Side-chain replacements in a nanobody designed against a Bacteroidota thioredoxin

The target was a thioredoxin from Bacteroidota, one of a family of small proteins that reduce disulfide bonds. The site lay mostly on loops, around the tryptophan beside the catalytic cysteines.

Target sequence: MKAIQNIEEYNQLIANSNNTPVLLDFYADWCGPCQTLLPTVEKLSKEYEGKVTIQKVNIEAVPELATLHKVRSIPNLVFIKNEKVVNTHIGLASEADLRTNLDTLSN

Starting nanobody (VHH) sequence: EVQLVESGGGLVQPGGSLRLSCAASGFTFSKSSLSWVRQAPGKGLEWIGTINQRGTAYYNPSLKSLVTISRDNSKNTLYLQMNSLRAEDTATYYCAAIELVAGPGFIRLKEYWGQGTTVTVSS

Backbone model:
Amino acid sequence: MKAIQNIEEYNQLIANSNNTPVLLDFYADWCGPCQTLLPTVEKLSKEYEGKVTIQKVNIEAVPELATLHKVRSIPNLVFIKNEKVVNTHIGLASEADLRTNLDTLSN
Amino acid sequence: EVQLVESGGGLVQPGGSLRLSCAASGFTFSKSSLSWVRQAPGKGLEWIGTINQRGTAYYNPSLKSLVTISRDNSKNTLYLQMNSLRAEDTATYYCAAIELVAGPGFIRLKEYWGQGTTVTVSS
């Protein structure tokens, strides 16, 4: 699963969201709940390849993105379609709930 | 009450160096992520860098070679070392902190800002 390194990569990802929807996982290395969620998100990123682009954002490495999306808690999952945020989820989530949200996002 | 107080600003000649300090109180400094942000006159905010509670520092790539961020948890103080200063480094420099608050299955991020200290680089 790719980690976004800068705002330019984010801008390209948003532009491509007109074709393939996006899930962003906002995290930090020291965040226990983030680390607990990560294996599930990693698994789904491979399973949904081509249907939903799933990437992670380290809030300390790219703080501009955390500010842009008003991230006030982590993990924070941001669902993007057609260049707009269409859903968010804060904190841990079950694989079943994530699959439901990803299926909805991808239609 | 949370306080972040920046100091060490002032007038400096081009090519010079300056160390800014940010004294913190009213929150658990050692468990907080700390940042420097600047704003040049008439410009937007520019992130300089962040140092987390584990001591890992992240920098704006355009400034990485010119600045060093450090923290001293025994003094509740954040530092910014700036070298080879230029006129474009003239700005108000802000200290910011993110206090980490554990919740059920998440970490809440509480943000605090200082009032800033002004650095003027003038020949």

The site included target Asp29 to Cys31, Pro33, Asn58 to Ala61, Pro63, Val71 to Pro75 and Ile90 to Leu92. Numbering ran sequentially along each chain and followed no antibody scheme. All structures and binding outcomes were computed, not measured. Each design was made from and compared with the best one so far, termed the template.

The first design carried S33D in CDR1, where binder Ser33 had hydrogen-bonded to target Glu60. The variant showed greatly reduced predicted binding. It could not be placed reliably on the target, perhaps because a hydrogen-bond donor had become a carboxylate facing another carboxylate.

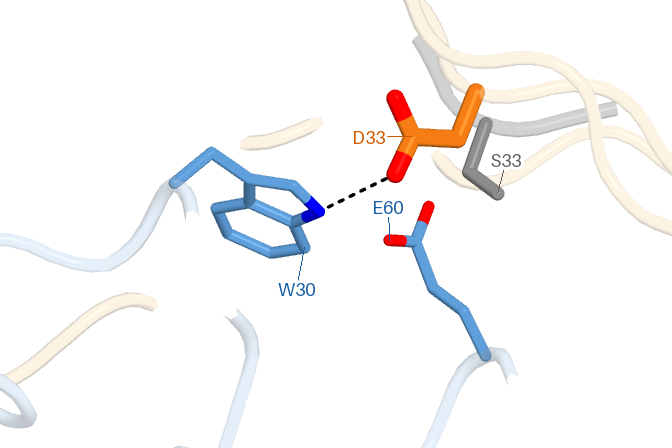
S33D with target Trp30 and Glu60, showing the old side chain in gray, the new one in orange and target residues in blue. Throughout, dashed lines are the polar contacts of just the one model drawn; the text follows the consensus of the predictions, so the two can differ.

S33F was combined with G105A in CDR3. Binder Ser33 had bonded to target Glu60, and the Gly105 backbone to that of target Leu92. Predicted binding moved sharply downward. Phe33 lay against target Trp30, Ile59 and Glu60 without the hydrogen bond, Ala105 kept its backbone bond, and binder Phe106 settled against target Ser73 and Ile90. Covering Glu60 while removing a polar partner may have been costly, but neither replacement was isolated.

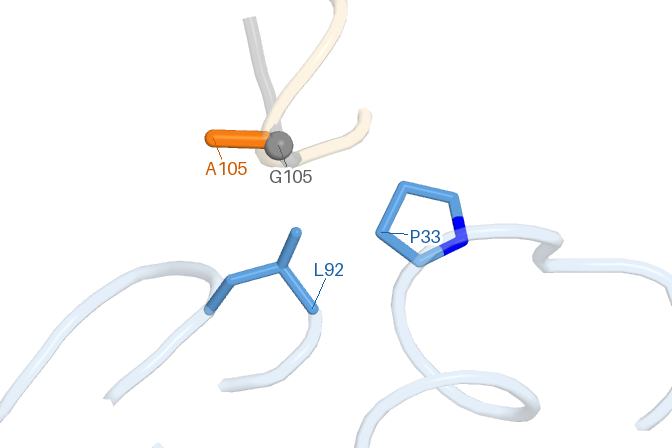
G105A with target Pro33 and Leu92.

Y58K and G105Q altered CDR2 Tyr58, which rested on target Glu60 and Ala61, and Gly105, the backbone partner of target Leu92. Carrying both, the binder was predicted to bind worse than the template. Gln105 kept the backbone bond and Phe106 again met target Ser73 and Ile90, but Lys58 only grazed the tyrosine's partners. Binder Ser33 lost its bond to Glu60 and framework Trp47 left target Pro63, suggesting that this flank had loosened.

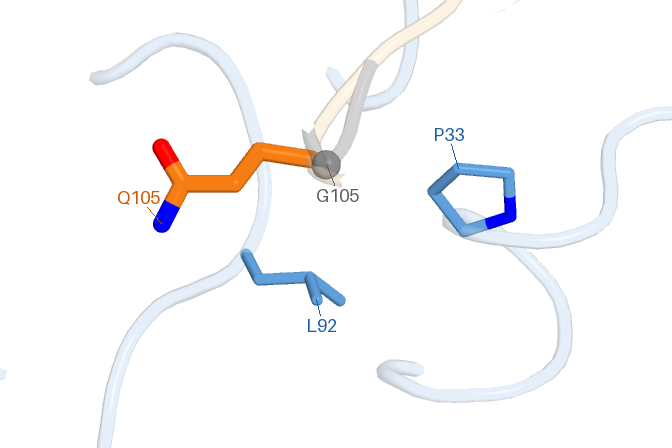
G105Q with target Pro33 and Leu92.

R54Y replaced a CDR2 arginine that leaned on target Trp30. Modelled engagement was comparable to that of the template, which was retained. Tyr54 also contacted Trp30, although binder Gln53 no longer did. An aromatic ring could apparently stand in for arginine against the indole.

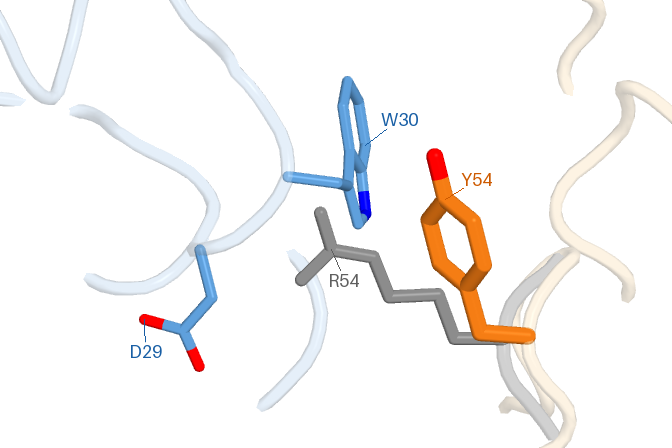
R54Y with target Asp29 and Trp30.

R54K was paired with L109V. Binder Arg54 had touched target Trp30, while CDR3 Leu109 had nestled against target Ile59, Arg72 and Ile74 and shared a backbone hydrogen bond with Arg72. The prediction was a severely impaired binder, with no dependable binding geometry. The shorter valine may have filled the leucine's space poorly, though the lysine could also have contributed.

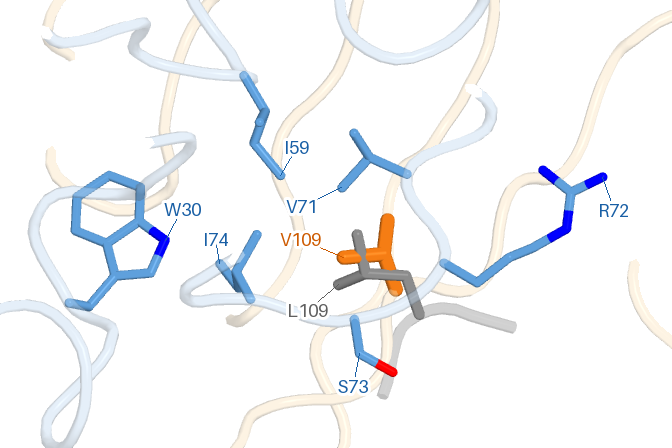
L109V with target Ile59, Arg72 and Ile74.

Q53V changed another CDR2 neighbour of target Trp30. The variant showed essentially unchanged predicted binding and was not adopted. Val53 kept the Trp30 contact, and binder Ser33 added packing against target Glu60. The glutamine amide therefore seemed dispensable.

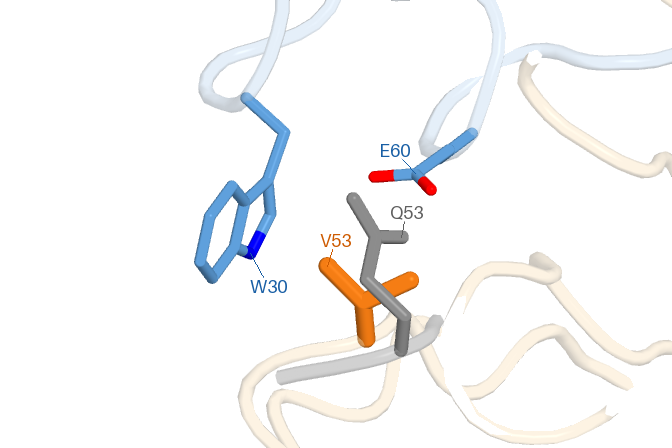
Q53V with target Trp30 and Glu60.

Q53P was introduced with F106Y. Binder Gln53 had contacted target Trp30, whereas Phe106 had only skimmed target Pro33, Ser73 to Pro75, Ile90 and Gly91. Predicted binding moved upward, and this design became the template. Pro53 stayed against Trp30, Tyr106 remained marginal, and binder Tyr58 gained a hydrogen bond to target Asp29. Proline may have steadied CDR2, but the gain could not be assigned to either replacement alone.

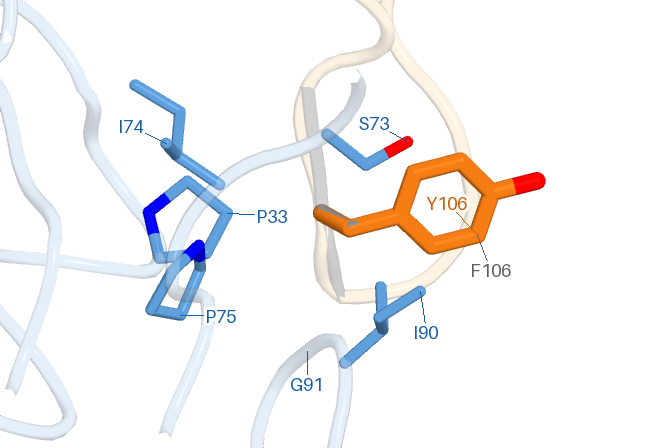
F106Y with target Pro33, Ser73 to Pro75, Ile90 and Gly91.

R54Y and G105N were made together, at binder positions contacting target Trp30 and the target Leu92 backbone, respectively. With this pair, the binder was expected to bind less well than the template. Both contacts persisted, and Tyr106 gained packing against target Ser73 and Ile90, so the contacts did not explain the decline.

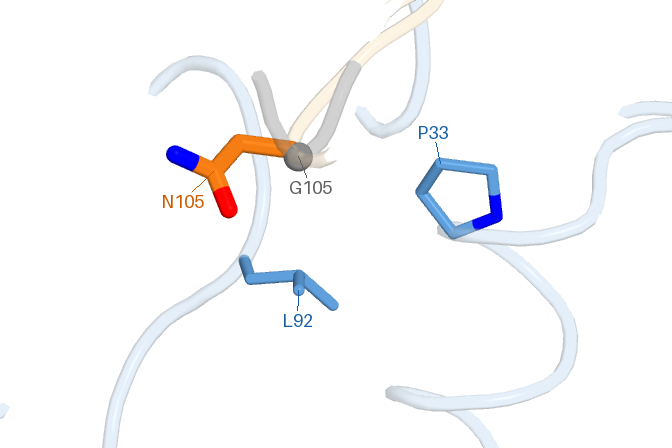
G105N from the paired design, with target Pro33 and Leu92.

G105N was then made alone, again replacing the glycine bonded to target Leu92. Modelled engagement was reduced relative to the template. Asn105 kept the bond and also pressed against Leu92, while Tyr106 met target Ile90. This replacement could thus account for the preceding result. Glycine adopts backbone angles that strain other residues, and the loop may have relied on that freedom.

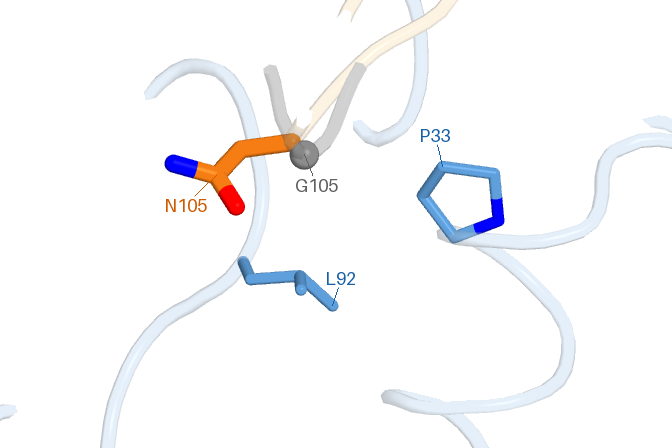
G105N alone, with target Pro33 and Leu92.

T50Y replaced a CDR2 threonine that sat against target Glu60. The computed verdict was a greatly impaired binder. Tyr50 touched Glu60 and also reached target Pro63. The contacts gave no clear cause, although the large ring may have crowded the glutamate's surroundings.

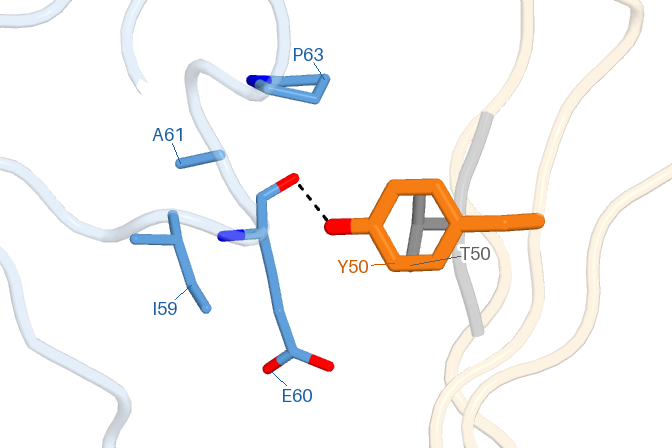
T50Y with target Ile59, Glu60, Ala61 and Pro63.

Y106N accompanied L109I. Binder Tyr106 had lightly brushed the surface around target Ser73 and Ile90, and Leu109 had engaged target Ile59, Arg72 and Ile74. The variant showed much weaker predicted binding. Asn106 and the backbone of binder Ile107 both hydrogen-bonded to Ser73. Ile109 kept its backbone bond and touched Arg72, Ser73 and Ile74, but not Ile59. The new polar bonds may not have repaid the lost hydrophobic fit, although the two effects were not separated.

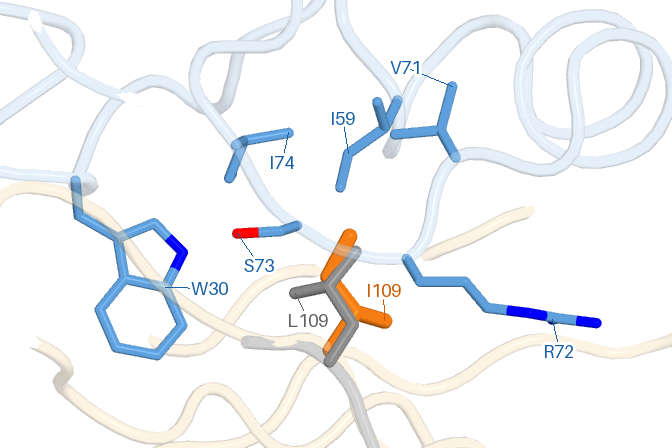
L109I with target Ile59, Arg72, Ser73 and Ile74.

Y58R was combined with G105E. Binder Tyr58 had bonded to target Asp29 and covered Glu60 and Ala61, while Gly105 had paired with target Leu92. Predicted binding fell steeply, and no reliable complex emerged. Losing the ring and losing the glycine may both have mattered; a positive charge near the acidic residues was evidently not enough to compensate.

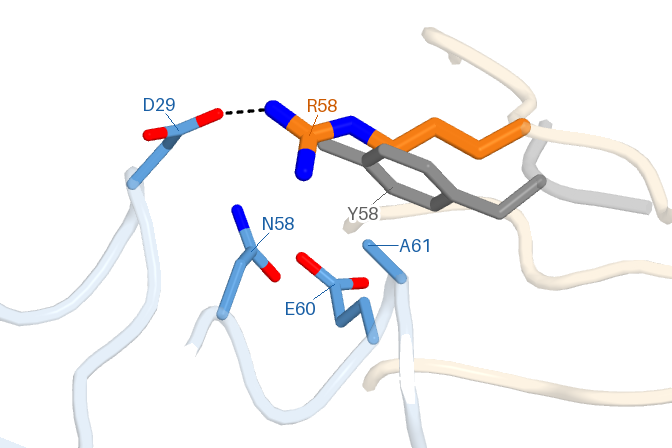
Y58R with target Asp29, Asn58, Glu60 and Ala61.

Y58W changed only that tyrosine, the partner of target Asp29, Glu60 and Ala61. Carrying tryptophan, the binder was predicted to bind worse than the template. Trp58 still lay over Glu60 and Ala61 but made no bond to Asp29, and binder Asn52 lost its bond to Glu60. The position appeared to favor tyrosine's size and hydroxyl over aromatic surface alone.

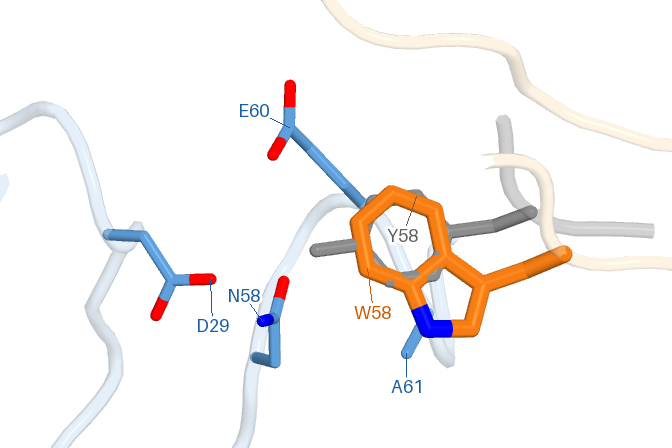
Y58W with target Asp29, Asn58, Glu60 and Ala61.

G105D placed an aspartate at the backbone partner of target Leu92. Its effect was to lower modelled engagement. Asp105 preserved the bond and added packing against Leu92, and Tyr106 contacted target Ile90. The resemblance to neutral asparagine pointed to the loss of glycine, more than to charge, as the cause.

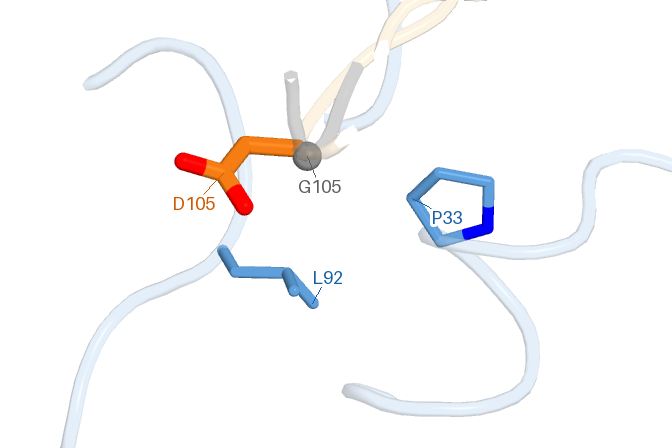
G105D with target Pro33 and Leu92.

S33H and L109E replaced the binder serine bonded to target Glu60 and the leucine lying against target Ile59, Arg72 and Ile74. The design was predicted to be a far poorer binder, and its position on the target was uncertain. Histidine may have been too bulky beside Glu60, and glutamate would be costly to bury among isoleucines, but their shares were unknown.

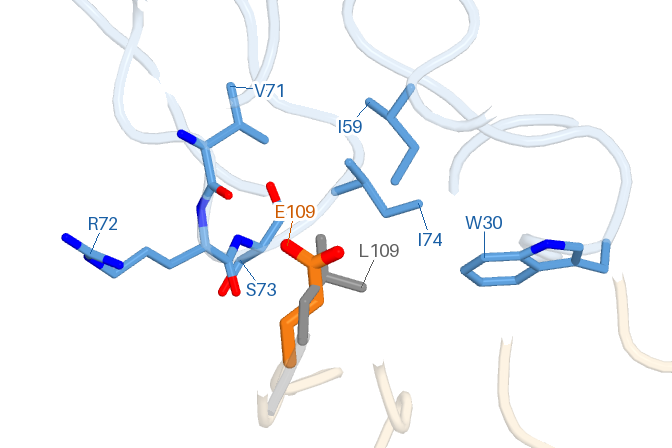
L109E, with the variant overlaid on the earlier design's pose, beside target Ile59, Arg72 and Ile74.

R54I and Y58K altered two CDR2 residues, the first touching target Trp30 and the second target Asp29, Glu60 and Ala61. The variant showed a large loss of predicted binding. Ile54 found no consistent partner, and Lys58 scarcely reached Glu60 and Ala61. Binder Ser33 lost its hydrogen bond to Glu60, Thr50 its packing there, and Trp47 its contact with target Pro63. Similar losses in the earlier Y58K design suggested that the ring supported this whole flank, although Y58K was never made alone.

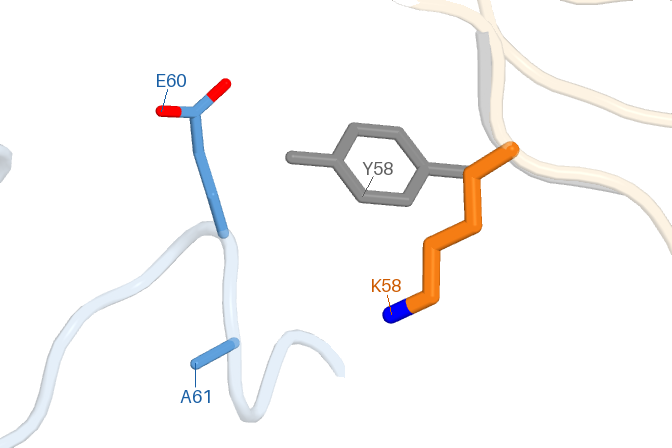
Y58K, with the old binder overlaid on the new pose, beside target Glu60 and Ala61.

N52D replaced a CDR2 asparagine that touched target Trp30 and Glu60 and hydrogen-bonded to the latter. Predicted binding shifted far downward. Asp52 remained on Trp30 but put a negative charge close to Glu60; binder Leu109 lost target Ile59, while Tyr106 gained target Ile90. Because asparagine and aspartate are nearly the same shape, repulsion and the missing donor were the likely causes.

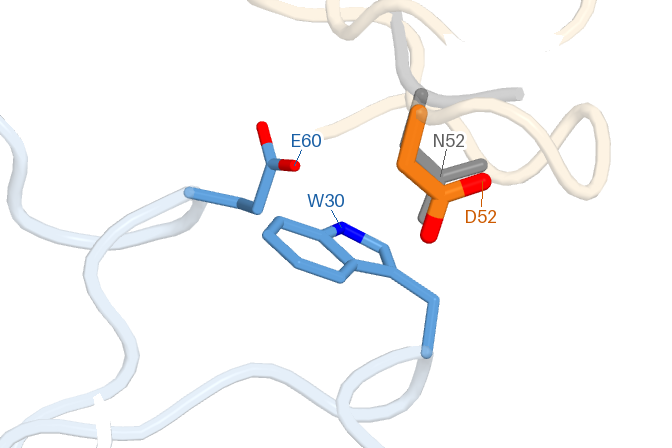
N52D with target Trp30 and Glu60.

L100P changed a CDR3 leucine that rested on target Trp30. Carrying it, the binder was predicted to bind far better than the template, and it became the new template. Pro100 kept the Trp30 contact, and Tyr106 packed against target Ile90. That added contact had also appeared in weaker designs and so explained little. More plausibly, proline restrained CDR3 in a suitable shape while its ring fitted well against the indole.

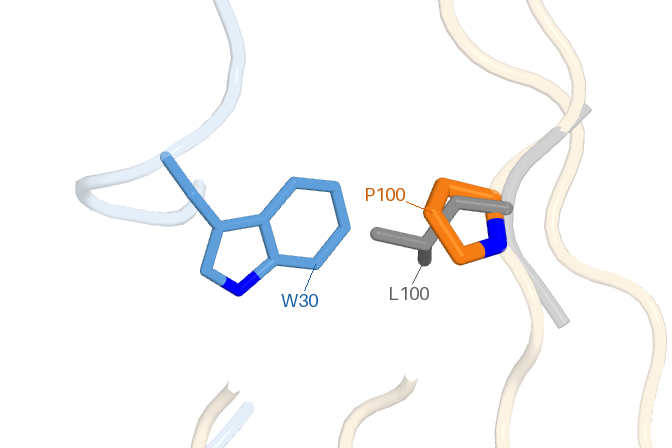
L100P with target Trp30.

Y106L was paired with L109T. Binder Tyr106 had contacted target Ile90, and Leu109 target Ile59, Arg72 and Ile74. Modelled engagement was reduced relative to the template. Leu106 made only glancing contacts. Thr109 retained its backbone bond and added a hydrogen bond to the Arg72 backbone, but lacked the leucine's packing. Binder Asn52 also left target Trp30, and Arg54 lost a bond to the target Asp29 backbone. Lost nonpolar contact at either replaced position probably outweighed the extra bond.

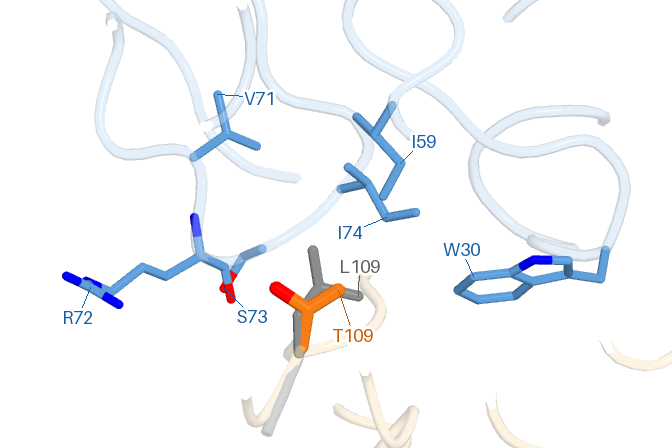
L109T with target Ile59, Arg72 and Ile74.

The best design overall carried Q53P, L100P and F106Y. It was predicted to bind far better than the starting nanobody, and its interface was modelled with confidence.

Final sequence: EVQLVESGGGLVQPGGSLRLSCAASGFTFSKSSLSWVRQAPGKGLEWIGTINPRGTAYYNPSLKSLVTISRDNSKNTLYLQMNSLRAEDTATYYCAAIEPVAGPGYIRLKEYWGQGTTVTVSS

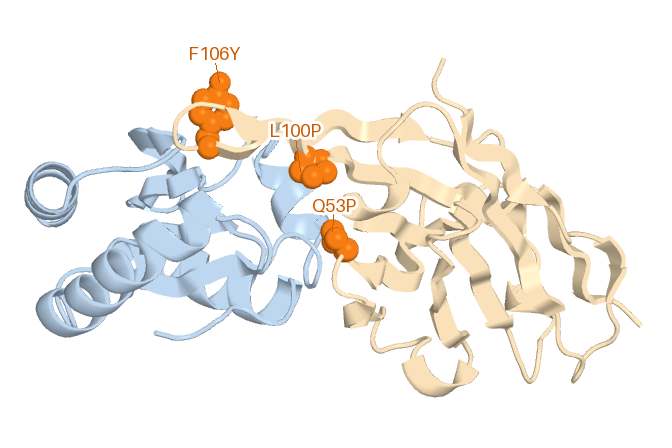
The final complex, with the target in pale blue, the binder in pale orange and the side chains changed by Q53P, L100P and F106Y as orange spheres.

Taken together, the predictions favored a binder that surrounded target Trp30, here with Asn52, Pro53, Arg54, Pro100 and Ile107. Proline at binder position 100 gave the only gain traced to a single replacement, while position 53 tolerated valine and position 54 tyrosine. Around target Glu60, they favored small, neutral polar side chains, with binder Ser33 and Asn52 donating hydrogen bonds and Thr50 packing alongside. Tyrosine was preferred at binder position 58, where it covered Glu60 and Ala61 and, in the final model, bonded to target Asp29 and Asn58. Framework Trp47 completed this flank against target Pro63.

Along CDR3, the favored arrangement joined the backbones of binder Gly105, Ile107 and Leu109 to target Leu92, Ile74 and Arg72, respectively. It kept glycine at 105 and, on the weaker evidence of paired replacements, an aromatic ring at 106 and a leucine at 109 that reached target Ile59. The predictions disfavored designs with acidic residues at binder positions 33 or 52, bulky ones at 33 or 50, tryptophan or basic ones at 58, or any of the side chains tried at 105. Additional contacts alone were a poor guide to stronger predicted binding.